# Designing an antibody Fv against HapK

How does an antibody grip a surface crowded with charged and polar side chains? This site on HapK, a REDY-like protein from Actinomycetota, is mostly helical and rich in glutamate and aspartate, with a few small nonpolar patches. Polar groups are already well served by water, so a binder that covers them must replace the hydrogen bonds they lose.

Target sequence: MAKYVALTVRKLKPGSYDDWRKAWEGDRSDFPEGAHAYVCRNMKDPDEIVAFGMVEMDDISQMGSDEMRQAQEERTQAMAPYVESVGTDAVYEVIDEVRA

Starting design: VH: EVQLLESGGGLVQPGGSLRLSCAASGFTISDYGMSWVRQAPGKGLEWVSSIRRSSGRTYYADSVKGRFTISRDNSKNTLYLQMNSLRAEDTAVYYCARSISKGRPYGFGLAVWGQGTTVTVSS VL: QAVLTQPASLSASPGASASLTCTLRSGINVGNYIIYWYQQKPGSPPQYLLRYYSDSSKQQGSGVPSRFSGSKDASANAGILLISGLQSEDEADYYCMIFWDFSNVFGGGTKLTVL

Co-folded model of the target and the binder:
């Protein structure tokens, strides 16, 4: 199984974190089993949020389905009132892991 | 056949209470988001409340927050709207509606509607 | 300021096309929103017609004729419902809806008259 990181950088409207965070999470019971995500704030810009998570898959092409695209459109719509702009929005293949 | 059937409407005085029911057939309500939408006489559609399929998380229009409670009983395949502290402006036909897609909660929209039940709040 | 604005009425002839607009409030960009459309005839509940996000992401309601279609006009910040080949049974009220700020928000509706 290959590992992938989905990462999105967003600039939120001032004061919008709590509403954005609720919209970003949606319905918690719909998170995939074993989901692990980090929601991070830029220490020099409190309105810049980086959200990323790791997933293992046999075939990444499954992420291109109509169902997945529609789900992403719904998430984007839910977050839109609270987002000023979107920076990096990409899926990365994990090509090395380093453990301390 | 997919159907929704509302009941429990009627005439009530201001400050009173009613509980609306929406019996679902042809599908399992816990697979879908469910909503109440109302329409005052001669007016447009106004969303009232929704319940998410998985979590059961509930949402309300500002005009009804604290007075109305949406709930469901999955064993009876039935959606409810408990309406308390009713006001004249709550007078409307109340429709039960089901979301477009089952499964994940990202299916906004309302694909299946009941016939409505009429609530009249008048002294 | 209303979140969604629809003209109150529109008239068109049988066989012609009608273009019904659903304009989003300034500051709410139509490009980010799925636009849902509903038809309601007198004395009846609303019926789902279609949803439109983009040409590659749209859905027709069950049994809804292909002469109903959705689009967006980015310059007008509006969702569009196009009804071609108008028939007398298309005379109805038409509502748009979006999910915005944790709410399902309907437009005020457009009464379409076919004369």
């Amino acid at each position: 199984m290959a590992k992938y990181v989905a990462l999105t950088v967003r600039k939120l409207k001032p004061g919008s974190y709590d509403d954005w965070r609720k919209a970003w999470e949606g319905d918690r019971s719909d998170f995939p089993e074993g989901a692990h995500a980090y929601v991070c704030r830029n220490m020099k810009d409190p309105d810049e949020i980086v959200a990323f998570g790791m997933v293992e898959m046999d075939d990444i092409s499954q992420m291109g389905s109509d169902e997945m695209r529609q789900a992403q459109e719904e998430r984007t719509q839910a977050m839109a009132p609270y987002v000023e702009s979107v920076g990096t929005d990409a899926v990365y293949e994990v090509i090395d892991e380093v453990r301390a | 056949e997919v159907q929704l059937l509302e009941s429990g409407g009627g005439l009530v005085q201001p400050g009173g209470s009613l509980r609306l029911s929406c019996a679902a057939s042809g599908f399992t309500i816990s697979d879908y988001g469910m909503s109440w939408v109302r329409q005052a006489p001669g007016k447009g559609l106004e969303w009232v409340s929704s319940i998410r399929r998985s979590s059961g998380r509930t949402y309300y229009a500002d005009s009804v927050k604290g007075r109305f409670t949406i709930s469901r009983d999955n064993s009876k395949n039935t959606l409810y709207l408990q309406m308390n502290s009713l006001r004249a402006e709550d007078t409307a036909v109340y429709y039960c509606a089901r979301s477009i897609s089952k499964g994940r909660p990202y299916g906004f929209g309302l694909a299946v509607w009941g016939q409505g039940t009429t609530v009249t709040v008048s002294s | 300021q209303a979140v969604l604005t629809q003209p109150a009425s529109l008239s068109a002839s049988p066989g012609a096309s009608a273009s019904l607009t659903c304009t989003l409030r300034s500051g709410i960009n139509v490009g980010n929103y799925i636009i849902y459309w509903y038809q309601q005839k007198p004395g009846s509940p609303p019926q789902y017609l279609l949803r439109y996000y983009s040409d590659s992401s749209k859905q027709q309601g069950s049994g809804v004729p292909s002469r109903f279609s959705g689009s967006k006009d980015a310059s007008a910040n509006a969702g569009i419902l196009l009804i071609s080949g108008l028939q007398s049974e298309d005379e109805a009220d038409y509502y748009c809806m979006i999910f915005w700020d944790f709410s399902n928000v309907f437009g005020g509706g457009t009464k379409l008259t076919v004369l």

All structures and outcomes here are computed predictions, and none comes from an experiment. Numbering runs sequentially along each chain. Binder residues are marked VH or VL, and the others belong to HapK. Each candidate is made from the best design so far and compared with it.

1. What happens with VH G107M in CDR-H3? The predicted effect is strongly negative. VH Gly107 hydrogen-bonds through its backbone to HapK Glu74, and with methionine the complex cannot be placed reliably. A backbone this close to the target probably leaves little room for a side chain.

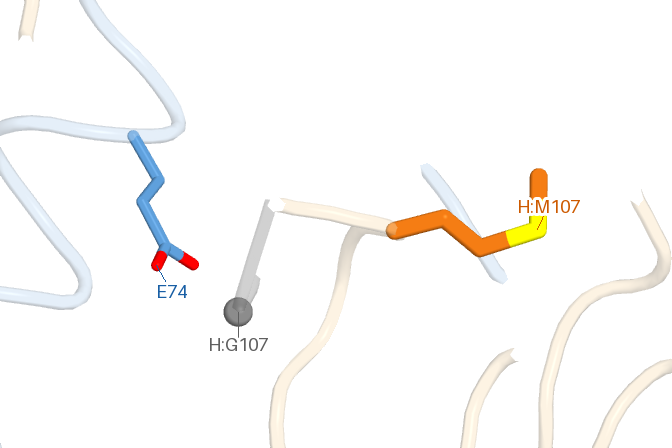
VH G107M laid onto the earlier pose, with the old side chain in gray, the new in orange and target Glu74 in blue. Throughout, dashed lines are the polar contacts of just the one model drawn; some don't hold up in repeat predictions, and the text doesn't count them.

2. How does VL Y33W in CDR-L1 fare? This candidate is a far poorer predicted binder. The tyrosine rests against HapK Gln77 and Ala80, whereas the tryptophan version finds no dependable binding arrangement. Its double ring may be too bulky for this spot on the helix.

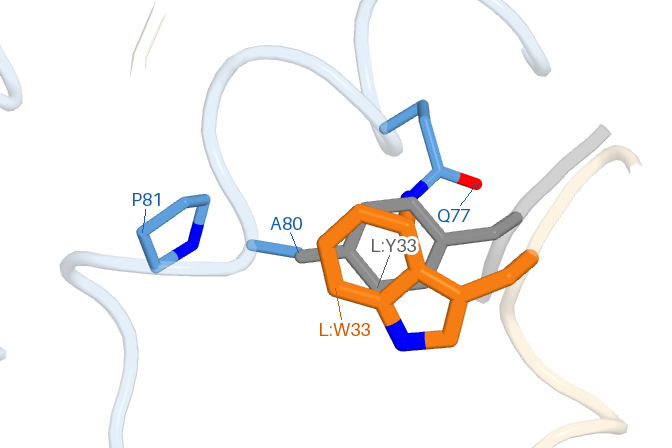
VL Y33W beside target Gln77, Ala80 and Pro81.

3. What does VH R57Y do in CDR-H2? Predicted binding hardly changes. The arginine hydrogen-bonds to the backbone of HapK Gly26, while tyrosine makes no lasting contact, suggesting that the bond is dispensable. Elsewhere, VL Arg51 switches its salt bridge from Glu73 to Glu74.

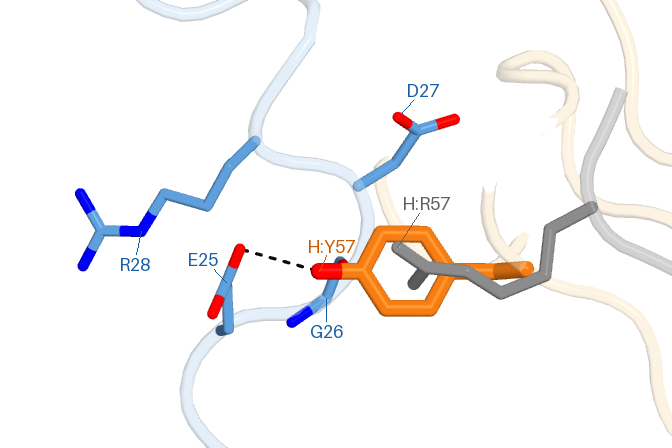
VH R57Y with target Glu25, Gly26, Asp27 and Arg28.

4. What follows from VL Y53R in CDR-L2? The calculation has no real preference. Arginine lies against HapK Glu73 as tyrosine does, without turning its positive charge into a salt bridge. Meanwhile, VL Arg51 loses its bridge to Glu73, and VL Tyr33 loses contact with Ala80.

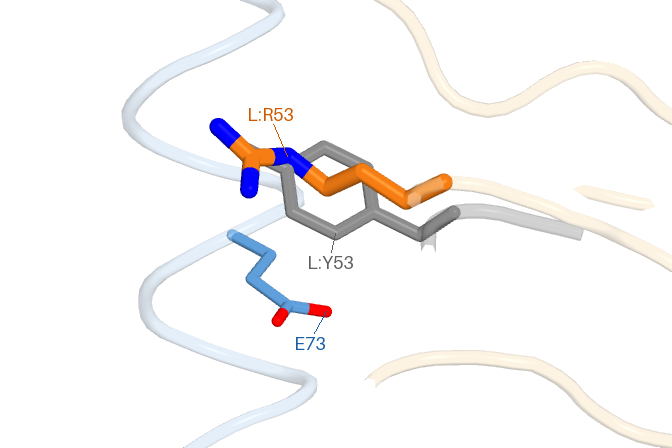
VL Y53R next to target Glu73.

5. How does the framework substitution VL R51T turn out? The predicted effect is neutral. The arginine's salt bridge to HapK Glu73 disappears, and threonine finds no steady partner. Such ion pairs can contribute little, since forming one costs both charges some of their surrounding water.

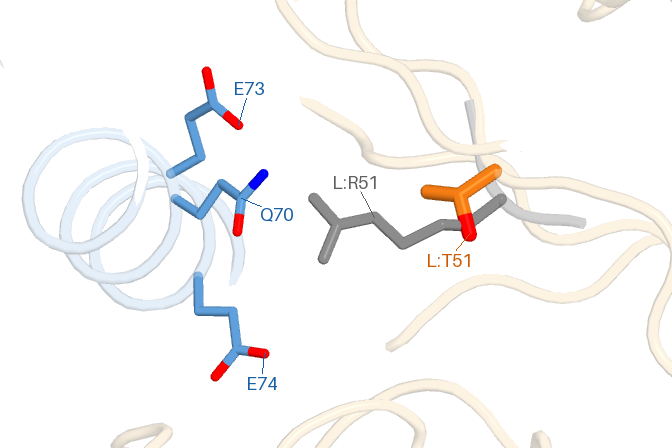
VL R51T with target Gln70, Glu73 and Glu74.

6. What comes of VL I34N in CDR-L1? It brings a predicted loss. The isoleucine sits against HapK Glu73 and Gln77, and its backbone hydrogen-bonds to Gln77. With asparagine, the docking becomes uncertain. A nonpolar side chain may better suit the carbon stems of these polar target residues.

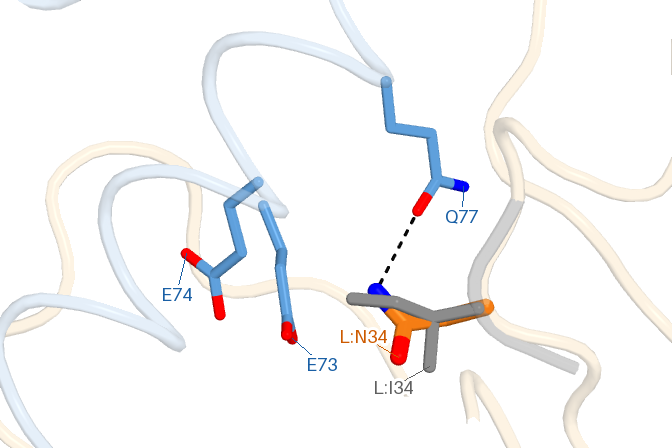
VL I34N beside target Glu73, Glu74 and Gln77.

7. Where does VH Y106A in CDR-H3 leave the design? It is disfavored by the calculation. The tyrosine covers HapK Glu74 and Arg75 and makes a backbone hydrogen bond to Glu74, while the alanine candidate has no reliable placement. Alanine retains the same backbone groups, so the missing ring is the likely cause.

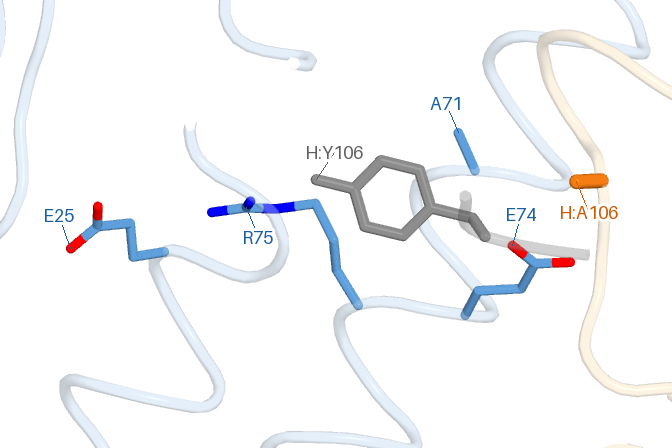
VH Y106A laid onto the earlier pose, with target Glu25, Ala71, Glu74 and Arg75.

8. What is the effect of VL I98R in CDR-L3? The predicted loss is large. The isoleucine only grazes HapK Gln77, yet arginine leaves the complex poorly defined. So slight a contact does not explain the result, though a long, charged side chain might disturb the antibody's own packing.

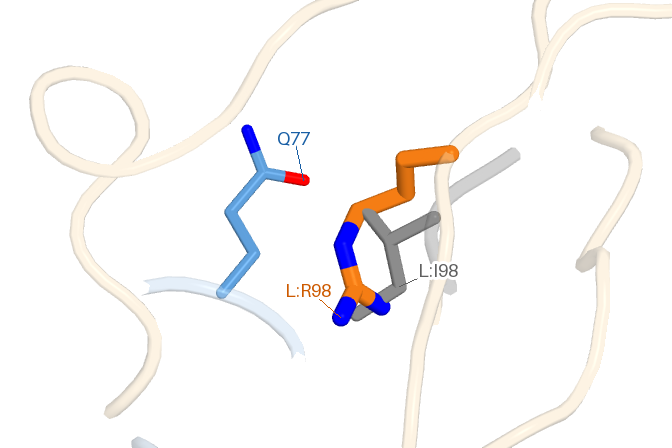
VL I98R near target Gln77.

9. How does VH S54I in CDR-H2 compare? It is about an equal predicted binder. The serine's hydrogen bond to HapK Asp30 gives way to a backbone hydrogen bond with Asp27 and packing against Ser29. The old and new interactions appear to balance.

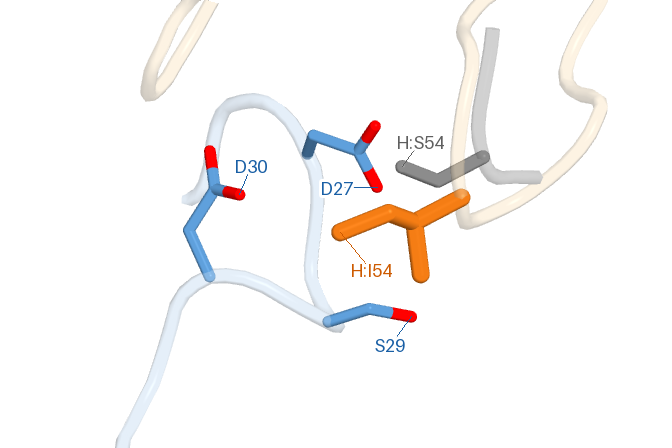
VH S54I with target Asp27, Ser29 and Asp30.

10. What happens with VH P105G in CDR-H3? The predicted effect is positive, and this candidate replaces the starting design as the best design so far. Proline only brushes HapK Asp27, Asp30 and Glu74, whereas glycine forms a backbone hydrogen bond to Asp30. Glycine has the amide hydrogen that proline lacks and much more freedom to bend, and either could help the loop meet this acidic patch.

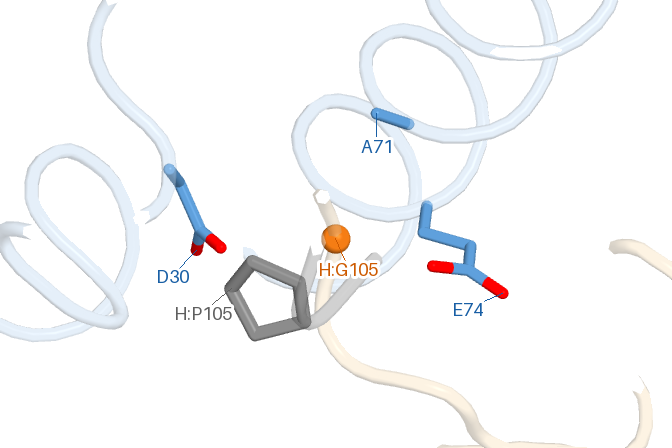
VH P105G, with the old binder laid onto the new pose, beside target Asp30, Ala71 and Glu74.

11. What does VL D101I do in CDR-L3? It makes a poorer predicted binder. The aspartate hydrogen-bonds to HapK Tyr82, while isoleucine leans on Pro81 instead. Nonpolar contact apparently fails to make up for losing a partner for the tyrosine's hydroxyl.

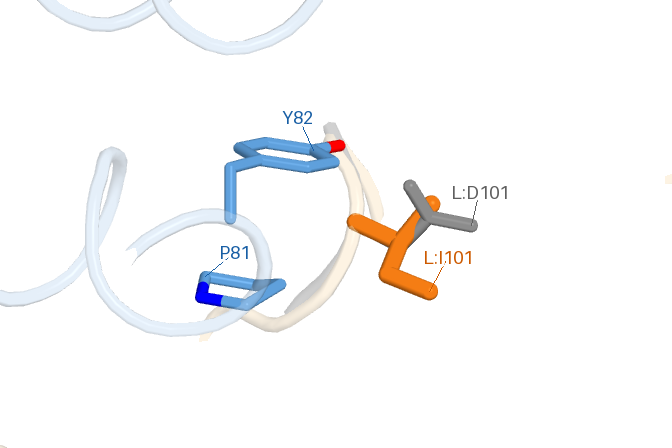
VL D101I beside target Pro81 and Tyr82.

12. How does VL F99L in CDR-L3 fare? The calculation strongly disfavors it. The phenylalanine presses on HapK Ala78 and hydrogen-bonds through its backbone to Gln77, but no convincing complex emerges with leucine. Both side chains are hydrophobic, so the ring's size and flat shape probably matter.

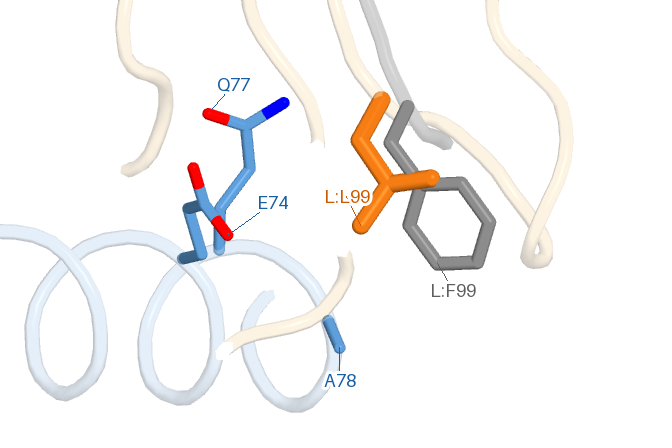
VL F99L with target Glu74, Gln77 and Ala78.

13. What follows from VH S101N in CDR-H3? Predicted binding stays about level, and serine is retained. It scarcely reaches HapK Gln70, whereas the longer asparagine makes a hydrogen bond there. That bond may simply replace an equally good one with water.

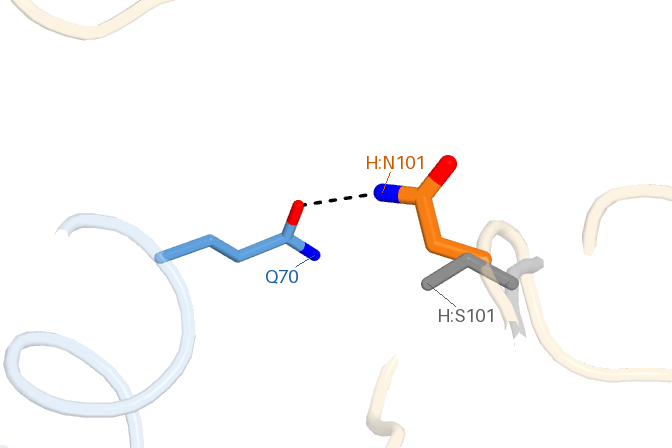
VH S101N near target Gln70.

14. What comes of VL Y33N in CDR-L1? The predicted effect is negative. The tyrosine's packing against HapK Gln77 and Ala80 is gone, and the antibody docks differently, with asparagine hydrogen-bonded to Asp66. A small polar group may offer too little nonpolar surface to hold the earlier arrangement.

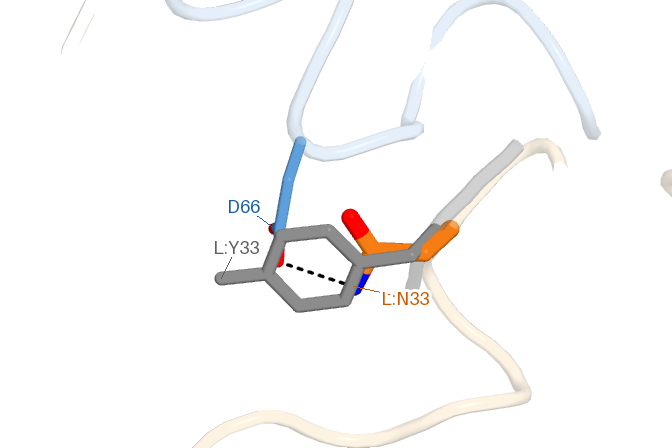
VL Y33N, with the old binder laid onto the new pose, near target Asp66.

15. How does VL R51P in the framework turn out? There is no clear predicted gain or loss. In the best design so far, the arginine rests against HapK Gln70. Proline keeps no stable contact, while VH Arg104 gains packing with Met68 and VL Phe99 with Gln77. As with threonine, the arginine seems expendable.

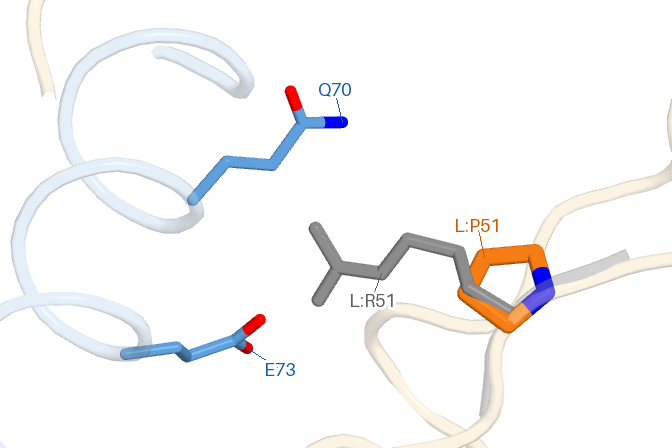
VL R51P with target Gln70 and Glu73.

16. What is the effect of VL I34R in CDR-L1? The result is a predicted loss. The isoleucine now lies against HapK Glu73, Glu74 and Gln77. Arginine keeps the backbone bond to Gln77, forms salt bridges with both glutamates and hydrogen-bonds to the backbone of Gln70, while VL Arg51 loses its Gln70 contact. The new bonds may not repay the lost packing and the cost of stripping water from the charges.

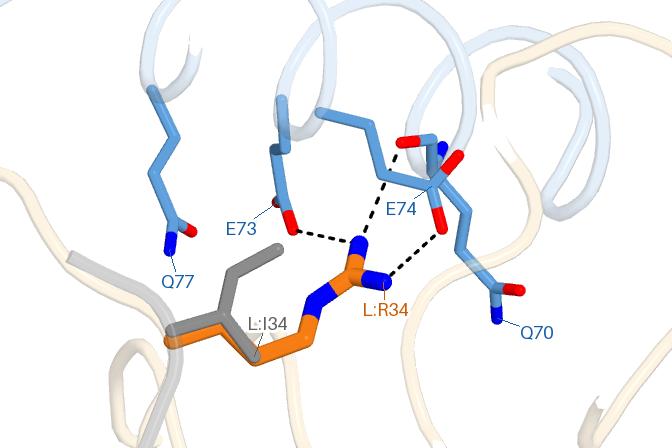
VL I34R among target Gln70, Glu73, Glu74 and Gln77.

17. Where does VL Y33L in CDR-L1 leave the design? It is favored by the calculation and is carried forward. Leucine keeps the tyrosine's contact with HapK Gln77 but gives up Ala80, and VL Trp100 now settles against Ala80 and Pro81. Given the tryptophan and asparagine results, a medium-sized nonpolar side chain seems to preserve packing while leaving room for CDR-L3.

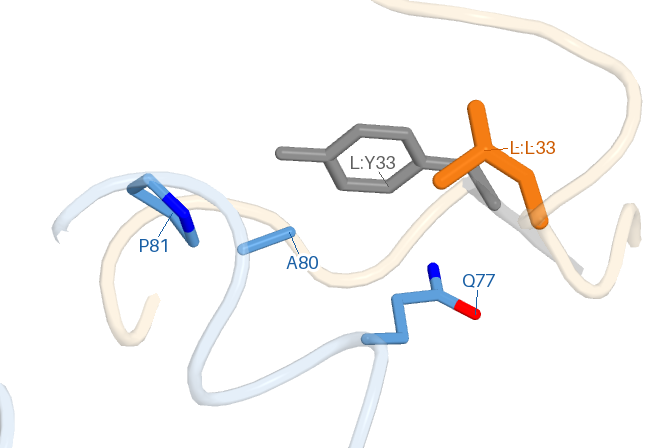
VL Y33L beside target Gln77, Ala80 and Pro81.

The best design overall is VH P105G/VL Y33L. It is a far better predicted binder than the start, although its modelled interface is only moderately confident.

Final design: VH: EVQLLESGGGLVQPGGSLRLSCAASGFTISDYGMSWVRQAPGKGLEWVSSIRRSSGRTYYADSVKGRFTISRDNSKNTLYLQMNSLRAEDTAVYYCARSISKGRGYGFGLAVWGQGTTVTVSS VL: QAVLTQPASLSASPGASASLTCTLRSGINVGNLIIYWYQQKPGSPPQYLLRYYSDSSKQQGSGVPSRFSGSKDASANAGILLISGLQSEDEADYYCMIFWDFSNVFGGGTKLTVL

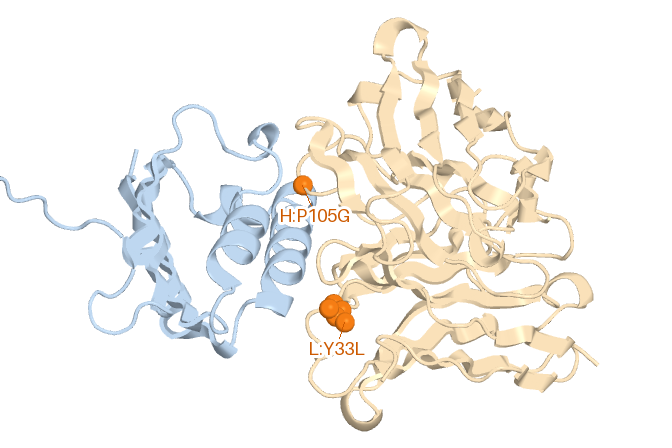
The final complex, with HapK in pale blue, the binder in pale orange and the side chains that differ from the start as orange spheres.

What does HapK want from a binder? The predictions favor meeting its polar groups with backbone hydrogen bonds. VH Tyr106, VH Gly107 and VH Phe108 all engage Glu74 this way, VH Gly105 reaches Asp30, and VL Ile34 and VL Phe99 hold Gln77. In CDR-H3, the preferred pattern is glycine at VH 105 and 107, with an aromatic ring between them.

Around those bonds, the predictions favor closely fitted nonpolar side chains: leucine at VL 33, isoleucine at VL 34 and phenylalanine at VL 99. VL Trp100 covers Ala80 and Pro81, and VL 101 does better with a hydrogen-bond partner for Tyr82. VH 54, 57 and 101 and VL 51 and 53 tolerate the substitutions tried.

The calculations argue against bulk at VH 107, a very large or small polar residue at VL 33, and removing the rings at VH 106 or VL 99. They also discourage adding positive charge simply because the site is acidic: a new arginine makes little predicted difference at VL 53, brings a loss at VL 34 and a large loss at VL 98.